# Designing a minibinder against leucine-rich glioma-inactivated protein 1

A surface built from β-strands poses a double chemical problem. Exposed backbone groups need hydrogen-bond partners in register, while the side chains alongside, a mixture of oily, aromatic and charged groups, need cover that suits each. Here that surface belongs to leucine-rich glioma-inactivated protein 1, and the binder has 86 residues. Every structure and binding outcome below is predicted, and none is measured.

Target sequence: MKWEGSSFLELQRMPSRGSMVFQPLQINNYQYAILGSDYSFTQVYYWETAKAKFVKFRELNVQAPRSFTHVSINKKDFLFASSFKGNTVIYEHIIVDLSA

Starting design: NDEEEEEELEAEAFVVENLPGDGGNGAHLVYFRSVSPKAIIRIIAEIIANASEEDKEALLKIFKAFKKGGKEYAATFEKLIKLLKQ

Predicted structure:
Amino acid sequence: MKWEGSSFLELQRMPSRGSMVFQPLQINNYQYAILGSDYSFTQVYYWETAKAKFVKFRELNVQAPRSFTHVSINKKDFLFASSFKGNTVIYEHIIVDLSA
Amino acid sequence: NDEEEEEELEAEAFVVENLPGDGGNGAHLVYFRSVSPKAIIRIIAEIIANASEEDKEALLKIFKAFKKGGKEYAATFEKLIKLLKQ
């Protein structure tokens, strides 16, 4: 039984094909696709289940990324990003309930 | 509605509402906020008191890898490694 990831990957085309680095990432209940490029800031997409595709989320101030690592500790979530230029950027993933 | 999100947040964040996987239980502001190397030391020190040994081992592996790759922050990751080994 193996769910074949090929159909999932085929449904989601990358916006660029050059020097892109693709990394899927899940933080809590949010599924992301992180697209790194040498030519622009890193793009983050989230998976919208109802549409069965990734939609734009934001840009990260990281160019030419090498890796992204999620760390979840004590209900806090961090994203550690490295680039080929050796600069590490650390983000905290924050969720704020806006229900009034 | 995007206007209230941009006004209330730092430049590196924006609001994403009704993200999938949350069951559509209302609006959420979701963002990535930059964390300075100095701040991460304090945050991790506070968290370690409640961290499992499994979590500490995972953190150690990550910090060692980043110490090697991030020369500008090597001292920070070395301090974090020492915190995990005390």
């Amino acid at each position: 039984m193996k769910w074949e990831g090929s159909s999932f990957l085929e449904l989601q085309r990358m916006p660029s094909r050059g020097s892109m680095v693709f990394q899927p990432l899940q933080i809590n209940n949010y599924q992301y696709a992180i697209l790194g490029s040498d030519y622009s800031f890193t793009q983050v997409y989230y998976w919208e289940t109802a549409k069965a595709k990734f939609v734009k989320f934001r840009e990260l101030n990281v160019q030419a990324p090498r890796s992204f690592t999620h760390v979840s500790i004590n209900k806090k979530d961090f994203l550690f990003a490295s680039s080929f230029k050796g600069n590490t950027v650390i983000y905290e993933h924050i969720i704020v309930d806006l229900s009034a | 509605n995007d206007e209230e999100e941009e006004e209330e947040l730092e430049a590196e964040a924006f609001v994403v509402e009704n993200l999938p996987g949350d069951g559509g239980n209302g609006a959420h502001l979701v963002y990535f906020r930059s964390v300075s190397p100095k701040a991460i030391i304090r945050i991790i020190a506070e968290i370690i008191a409640n961290a499992s040994e499994e979590d500490k081992e995972a953190l150690l592996k990550i910090f060692k890898a980043f110490k090697k790759g991030g020369k500008e922050y090597a001292a920070t990751f070395e301090k974090l490694i020492k915190l995990l080994k005390q």

Initially, the binder's strand and flanking loops pair with the target's backbone from Ile90 to Leu98. Its helices lie over a neighbouring patch that includes target Ile73, Phe78 and Phe80. Each variant changes binder residues in the best design so far and is compared with that design.

## Variant 1

Arg33Leu in the strand and Leu59Asn in the second helix send computed binding down. No reliable pose emerges, so the new contacts are unknown. Arg33 originally forms a salt bridge with target Glu92, and Leu59 rests against target Ile73. Removing a charge pair and making an oily contact polar could each hurt.

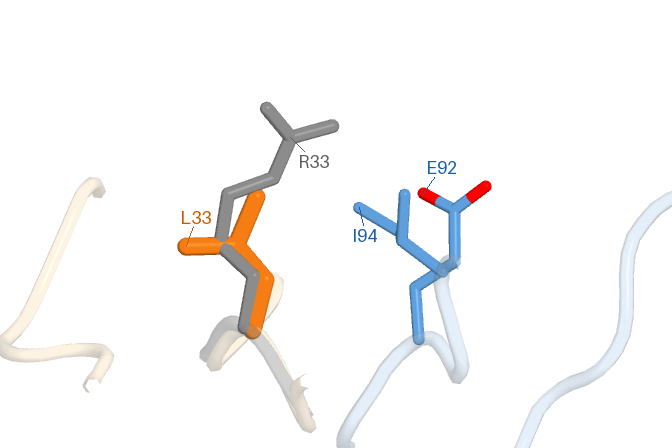
Arg33Leu near target Glu92 and Ile94, with the old side chain gray, the new one orange and target residues blue. Each close-up shows one of several predicted models, with close polar atoms joined by dashes; a bond that most other predictions lack is treated as absent in the text.

## Variant 2

Phe32Tyr in the strand, with Glu72Phe in the third helix, gives a predicted loss. Again the binder cannot be placed with confidence. Phe32 starts among target Ile27, Phe57, Leu60, Leu79 and Tyr91, where an added hydroxyl may be hard to accommodate. Glu72, however, also gives up a polar side chain beside target Asn87, so the cause stays open.

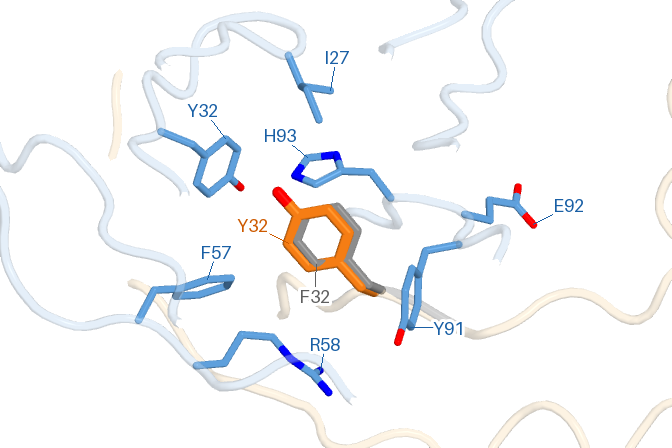
Phe32Tyr among target Ile27, Phe57, Arg58, Tyr91 and His93.

## Variant 3

With Ile47Thr in the first helix and Phe63Ala in the second, computed binding is about level. Thr47 only grazes target Ile73 and Asn74, where isoleucine sat firmly, and Ala63 cannot reach target Phe80. Binder Ile62 now meets that ring, which may compensate. The starting design stays.

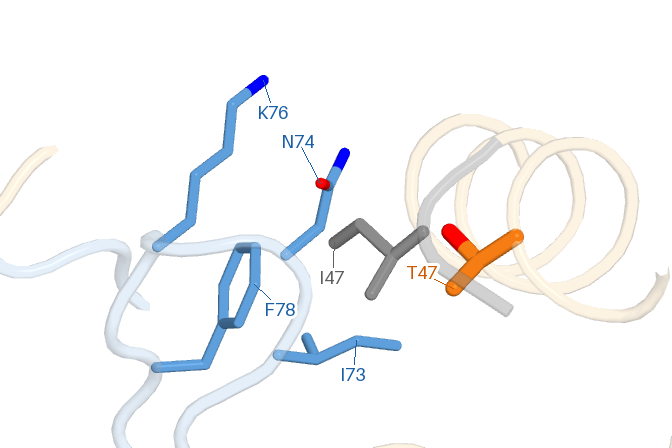
Ile47Thr beside target Ile73, Asn74, Lys76 and Phe78.

## Variant 4

The loop changes Gly21Glu and Lys68Arg leave the design roughly equal by the score. Glu21 leans on target Asn29, which glycine only brushed, while position 68 has no lasting contact with either side chain. The added contact brings no evident benefit, and neither change is kept.

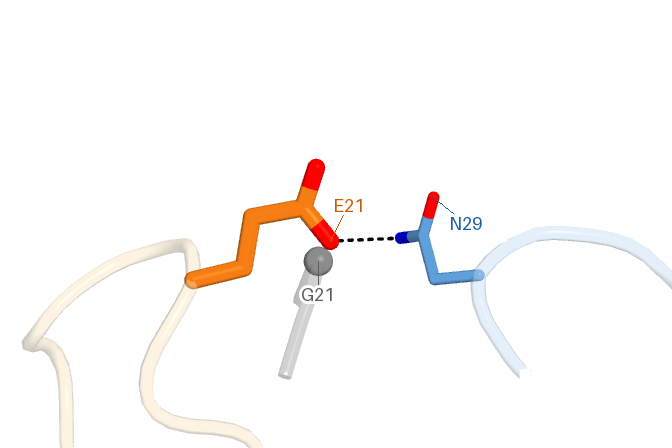
Gly21Glu near target Asn29, with the old binder laid onto the new pose.

## Variant 5

Phe14Trp and Ala27Lys, both in loops, bring no clear predicted gain or loss. The larger ring keeps target Phe57 and trades Arg58 for Tyr46. Lys27 retains the backbone hydrogen bond to target Leu98 but loses alanine's packing there. Contacts are mostly exchanged, and the starting design remains in place.

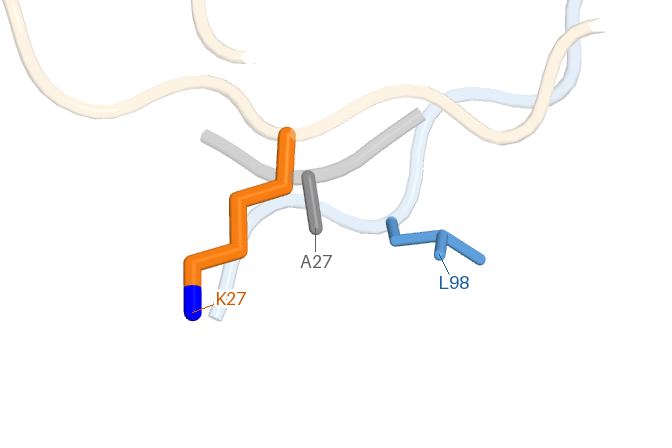
Ala27Lys beside target Leu98.

## Variant 6

Ile40Phe in the first helix and Leu59Trp in the second take computed binding up. Phe40 keeps target Phe78 and Ile90 and also reaches Phe80. Trp59 extends from target Ile73 to Asn74, while binder Ile44 and Phe63 also settle against Ile73. Broader rings plausibly cover this hydrophobic patch more fully, though their separate shares are unknown. Both are carried forward.

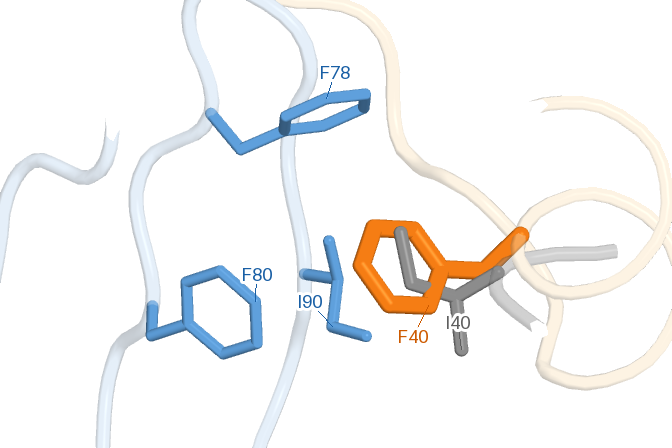
Ile40Phe against target Phe78, Phe80 and Ile90.

## Variant 7

Glu10Pro and Asn18Phe leave computed binding essentially unchanged. Neither loop position holds a steady contact before or after, so the new hydrophobic groups appear to have nothing on the target to cover. A hydrogen bond forms between binder His28 and target Tyr30 without clear effect. Variant 6 is still the best design so far.

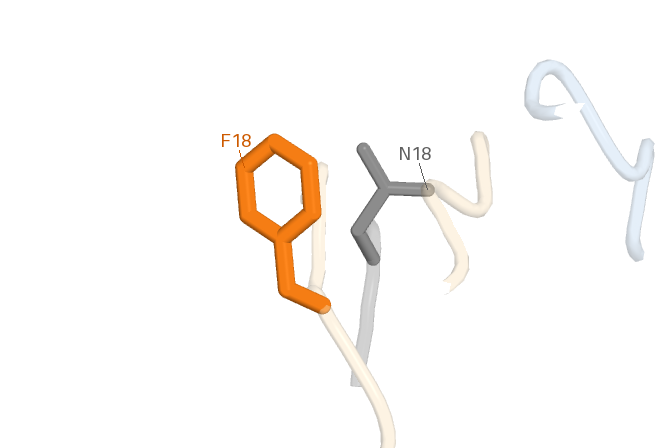
Asn18Phe, with the old binder laid onto the new pose and no target residue close enough to draw.

## Variant 8

Ile43Tyr in the first helix, together with Phe66Pro in the loop after the second, yields a large predicted gain. Ile43 touched target Lys76, whereas tyrosine adds Phe78 and a hydrogen bond to Asn74. A ring with a polar tip seems suited to this boundary between oily and polar surface.

Pro66 gives up phenylalanine's contacts with target Thr69, Val71 and Phe80. Meanwhile binder Lys67 reaches target Thr69, and binder Pro37 meets target Thr88 and Ile90. Proline may help by reshaping the loop, but neither change is tested alone. Both are kept.

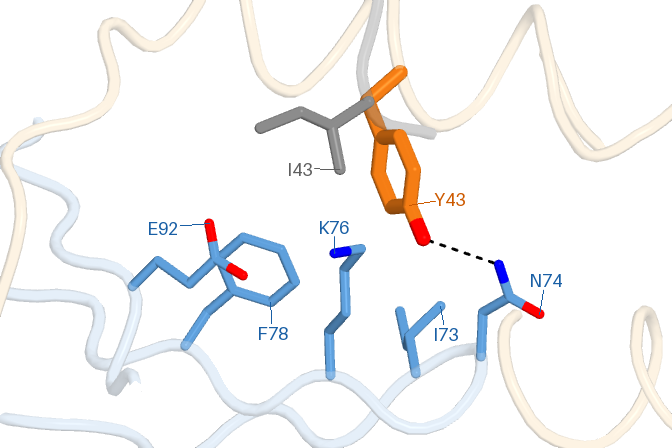
Ile43Tyr near target Ile73, Asn74, Lys76 and Phe78.

## Variant 9

A design carrying Val30Pro in the strand and Gly70Leu in a loop is inferior by the score. The pose shifts. Pro30 keeps target Tyr30 but exchanges His93 and Ile95 for Phe57. Leu70 touches target Thr69 and Phe80, losing glycine's backbone hydrogen bond to Ser82. The loop may need glycine's conformational freedom, though this pair cannot establish that. Variant 8 stands.

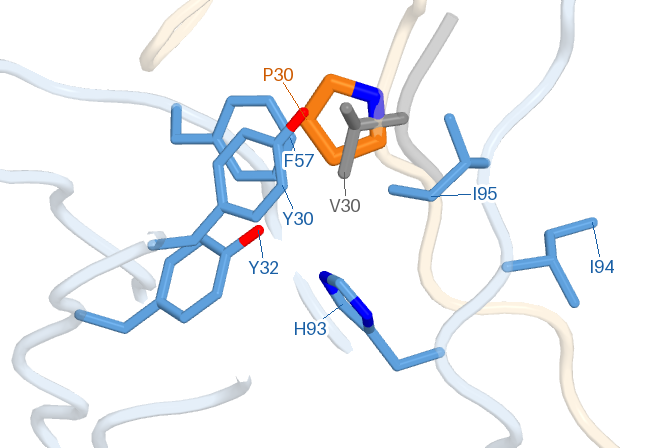
Val30Pro near target Tyr30, Phe57, His93 and Ile95.

## Variant 10

Computed binding goes down with Lys68Arg in the loop and Ile81Thr in the third helix. Lys68 had acquired a backbone hydrogen bond to target Ser67, but arginine merely skims Arg66 and Ser82. Binder Gly70 also loses its bond to target Ser82. Position 81 makes no steady target contact either way.

Lys68Arg was part of a neutral pair in variant 4, so the cost may reflect the loop's new setting, or Thr81 unsettling the binder's fold.

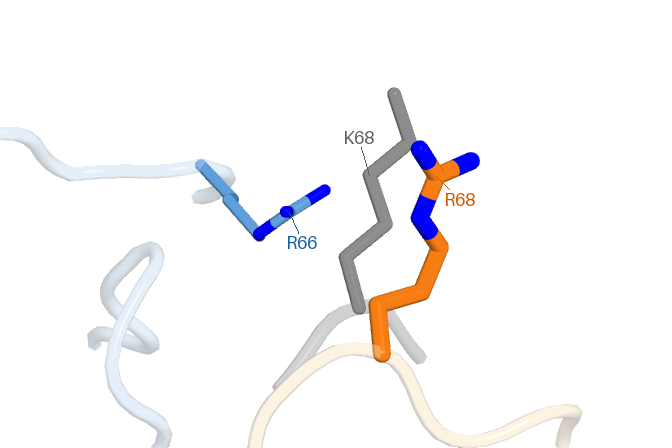
Lys68Arg near target Arg66, with the old binder laid onto the new pose.

## Variant 11

The loop changes Asn25Phe and Val35Ala produce a large predicted loss. Position 25 stays clear of the target. Ala35 preserves backbone pairing with target Ile90 but loses valine's side-chain contact with it. Hydrogen bonds from binder Tyr43 and Gly70 also disappear. A methyl group may be too small to support the junction between strand and helix.

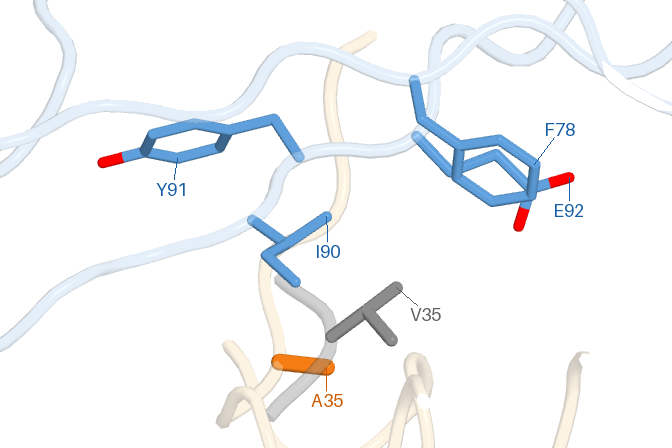
Val35Ala near target Phe78, Ile90, Tyr91 and Glu92.

## Variant 12

Ala27Gly before the strand and Trp59Ile in the second helix make the design far inferior by the score. Gly27 still bonds to the backbone of target Leu98 but no longer nestles against it. Ile59 falls away from target Ile73, and binder Tyr43 loses its bond to target Asn74. Since Lys27 shed the same Leu98 packing in a neutral variant, the smaller residue at 59 is a likely cause, although glycine could also loosen its loop.

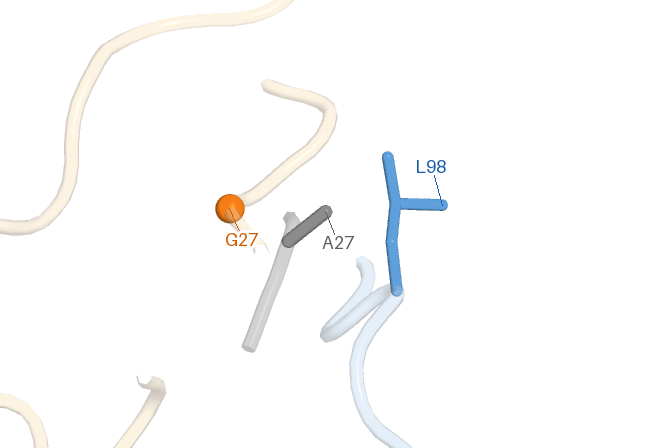
Ala27Gly beside target Leu98.

## Variant 13

Glu17Arg and Val35Ile in loops, plus Asp55Gln in the second helix, bring computed binding down. Ile35 repeats valine's packing and backbone bond with target Ile90, and positions 17 and 55 make no steady target contact. Binder Gly70 loses its bond to target Ser82, but the contacts at the changed positions do not explain the result.

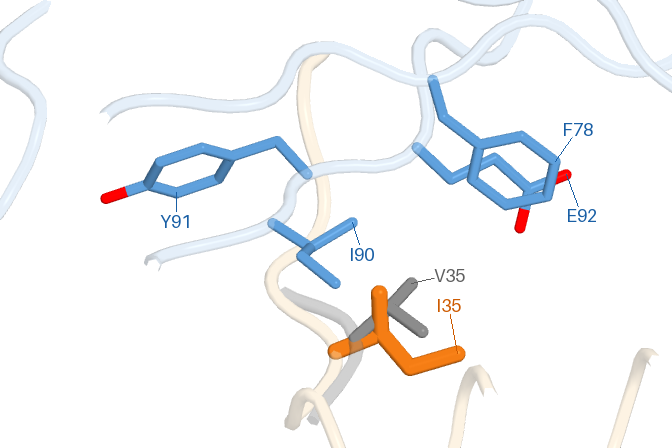
Val35Ile near target Phe78, Ile90, Tyr91 and Glu92.

## Variant 14

Combining Val35Thr, Tyr43Leu and Gly70Asn sends computed binding sharply down. Thr35 keeps both interactions with target Ile90, though it brings a hydroxyl to an oily neighbour. Leu43 holds target Phe78 but loses Lys76 and the hydrogen bond to Asn74. Asn70 bonds to the backbone of target Gly86, replacing glycine's link to Ser82. Any of the three could contribute.

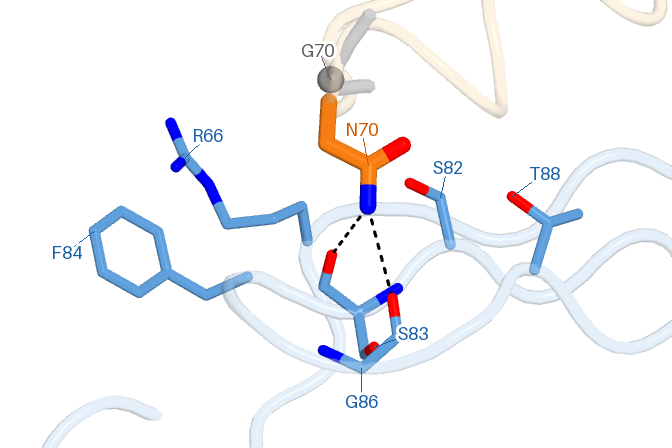
Gly70Asn near target Arg66, Ser82, Phe84, Gly86 and Thr88.

## Variant 15

Trp59Ala, Gly70Phe and Phe77Ile together give a steep predicted loss. Ala59 leaves target Ile73, and Ile77, in the third helix, leaves target Phe80. Phe70 finds target Thr69, Val71 and Phe80, but the bond to Ser82 is gone. One new ring in the loop apparently cannot offset these losses. Variant 8 remains the best design so far.

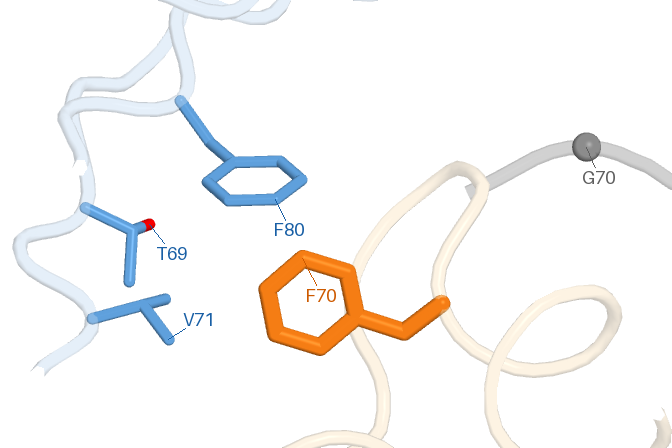
Gly70Phe against target Thr69, Val71 and Phe80, with the old binder laid onto the new pose.

## Variant 16

With Ala27Pro and Val30Ala, computed binding falls a long way. Pro27 preserves both the packing and the backbone bond with target Leu98. Ala30 retains only target Tyr30, losing His93 and Ile95, and binder Gly70 and Thr76 lose hydrogen bonds further away. Too little bulk at strand position 30 is a reasonable explanation, though proline could also strain the preceding loop.

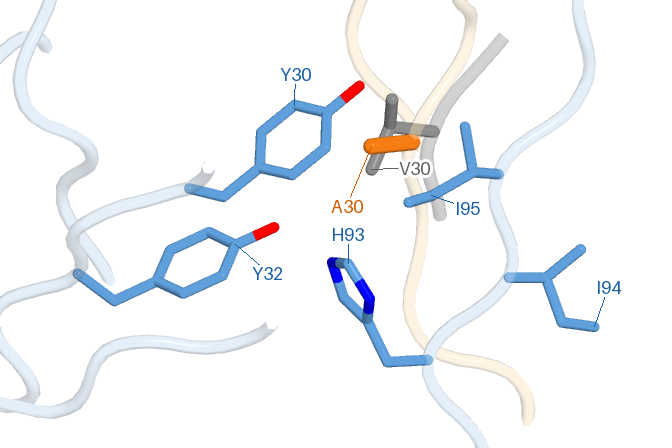
Val30Ala near target Tyr30, His93 and Ile95.

## Variant 17

Val30Pro, Ser34Lys and Val35Ile, along the strand and just beyond it, make the design superior by the score. Pro30 keeps target Tyr30 and His93 and swaps Ile95 for Phe57. Lys34 lies against target Tyr91, which serine scarcely reached, and Ile35 adds target Phe78 to its Ile90 contact. Binder Tyr73 also gains a hydrogen bond to the backbone of target Phe80.

Pro30 and Ile35 each appeared in a predicted loss earlier, so their value may depend on their companions, and Lys34 is never tested alone. All three are carried forward.

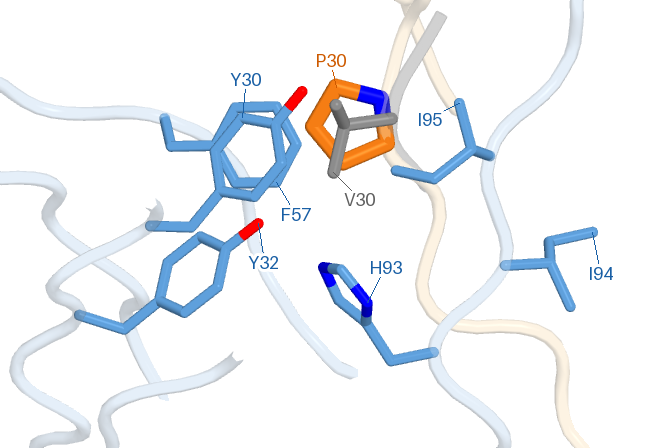
Val30Pro near target Tyr30, Phe57, His93 and Ile95.

## Variant 18

Tyr31Thr in the strand and Ala65Ile in a loop result in a large predicted loss. Thr31 keeps its backbone pairing and side-chain contact with target Ile94, but a hydrogen bond to Arg58 replaces the ring's packing against that arginine. Position 65 has no steady target contact before or after. Binder Tyr43 also loses its bond to target Asn74. The small polar group may be a poor substitute for a broad aromatic face, though an indirect effect of Ile65 is possible.

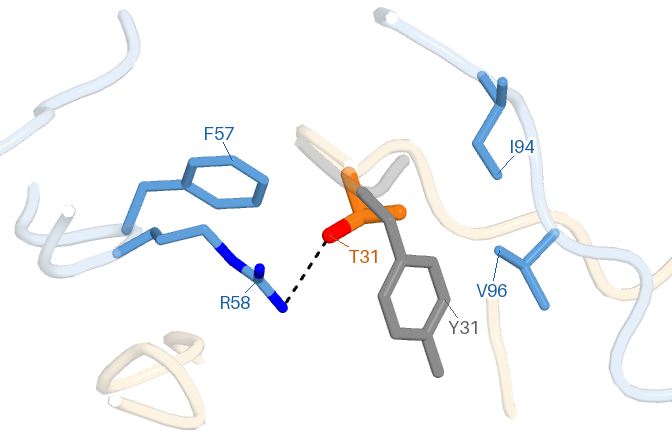
Tyr31Thr near target Phe57, Arg58, Ile94 and Val96.

## The final design

Variant 17 is the overall best. It carries Val30Pro, Ser34Lys, Val35Ile, Ile40Phe, Ile43Tyr, Leu59Trp and Phe66Pro. Its computed binding is far above that of the starting design, and its interface is modelled with confidence.

Final sequence: NDEEEEEELEAEAFVVENLPGDGGNGAHLPYFRKISPKAFIRYIAEIIANASEEDKEAWLKIFKAPKKGGKEYAATFEKLIKLLKQ

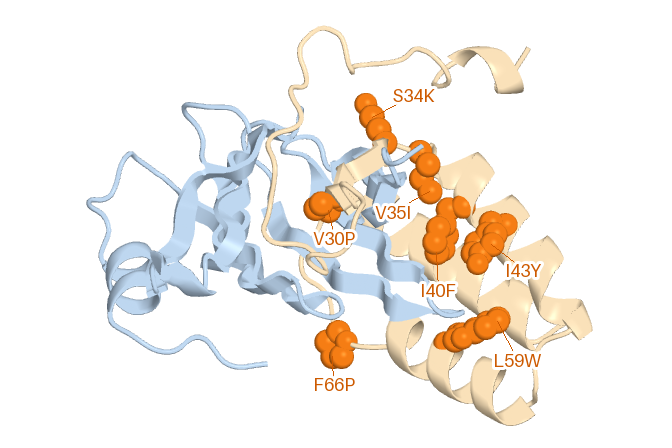
The whole final complex, with the target pale blue, the binder pale orange and side chains that differ from the start as orange spheres.

## What this target wants

The predictions favor a binder whose positions 27, 29, 31, 33 and 35 pair with the backbone of target Leu98, Val96, Ile94, Glu92 and Ile90. Along that stretch they favor an aromatic ring at 31 against target Arg58, phenylalanine at 32 in the hydrophobic pocket, and arginine at 33 opposite target Glu92. Positions 30 and 35 appear to need more nonpolar bulk than alanine offers, supplied here by proline and isoleucine, with Lys34 covering target Tyr91.

On the helices, the predictions favor large rings: Phe40 over target Phe78 and Phe80, Trp59 over target Ile73, Phe77 against target Phe80, and Tyr43 with a hydrogen bond to target Asn74. The nearby loop fares best with Pro66 and Gly70, the latter bonded to target Ser82, while binder Tyr73 adds further backbone hydrogen bonds.

The predictions argue against shrinking these anchors, replacing Gly70, or trading broad packing for a small polar group, and they show no benefit from hydrophobic residues on loops that miss the target. Because changes always come in groups, these preferences are firmer for the combinations than for any single residue.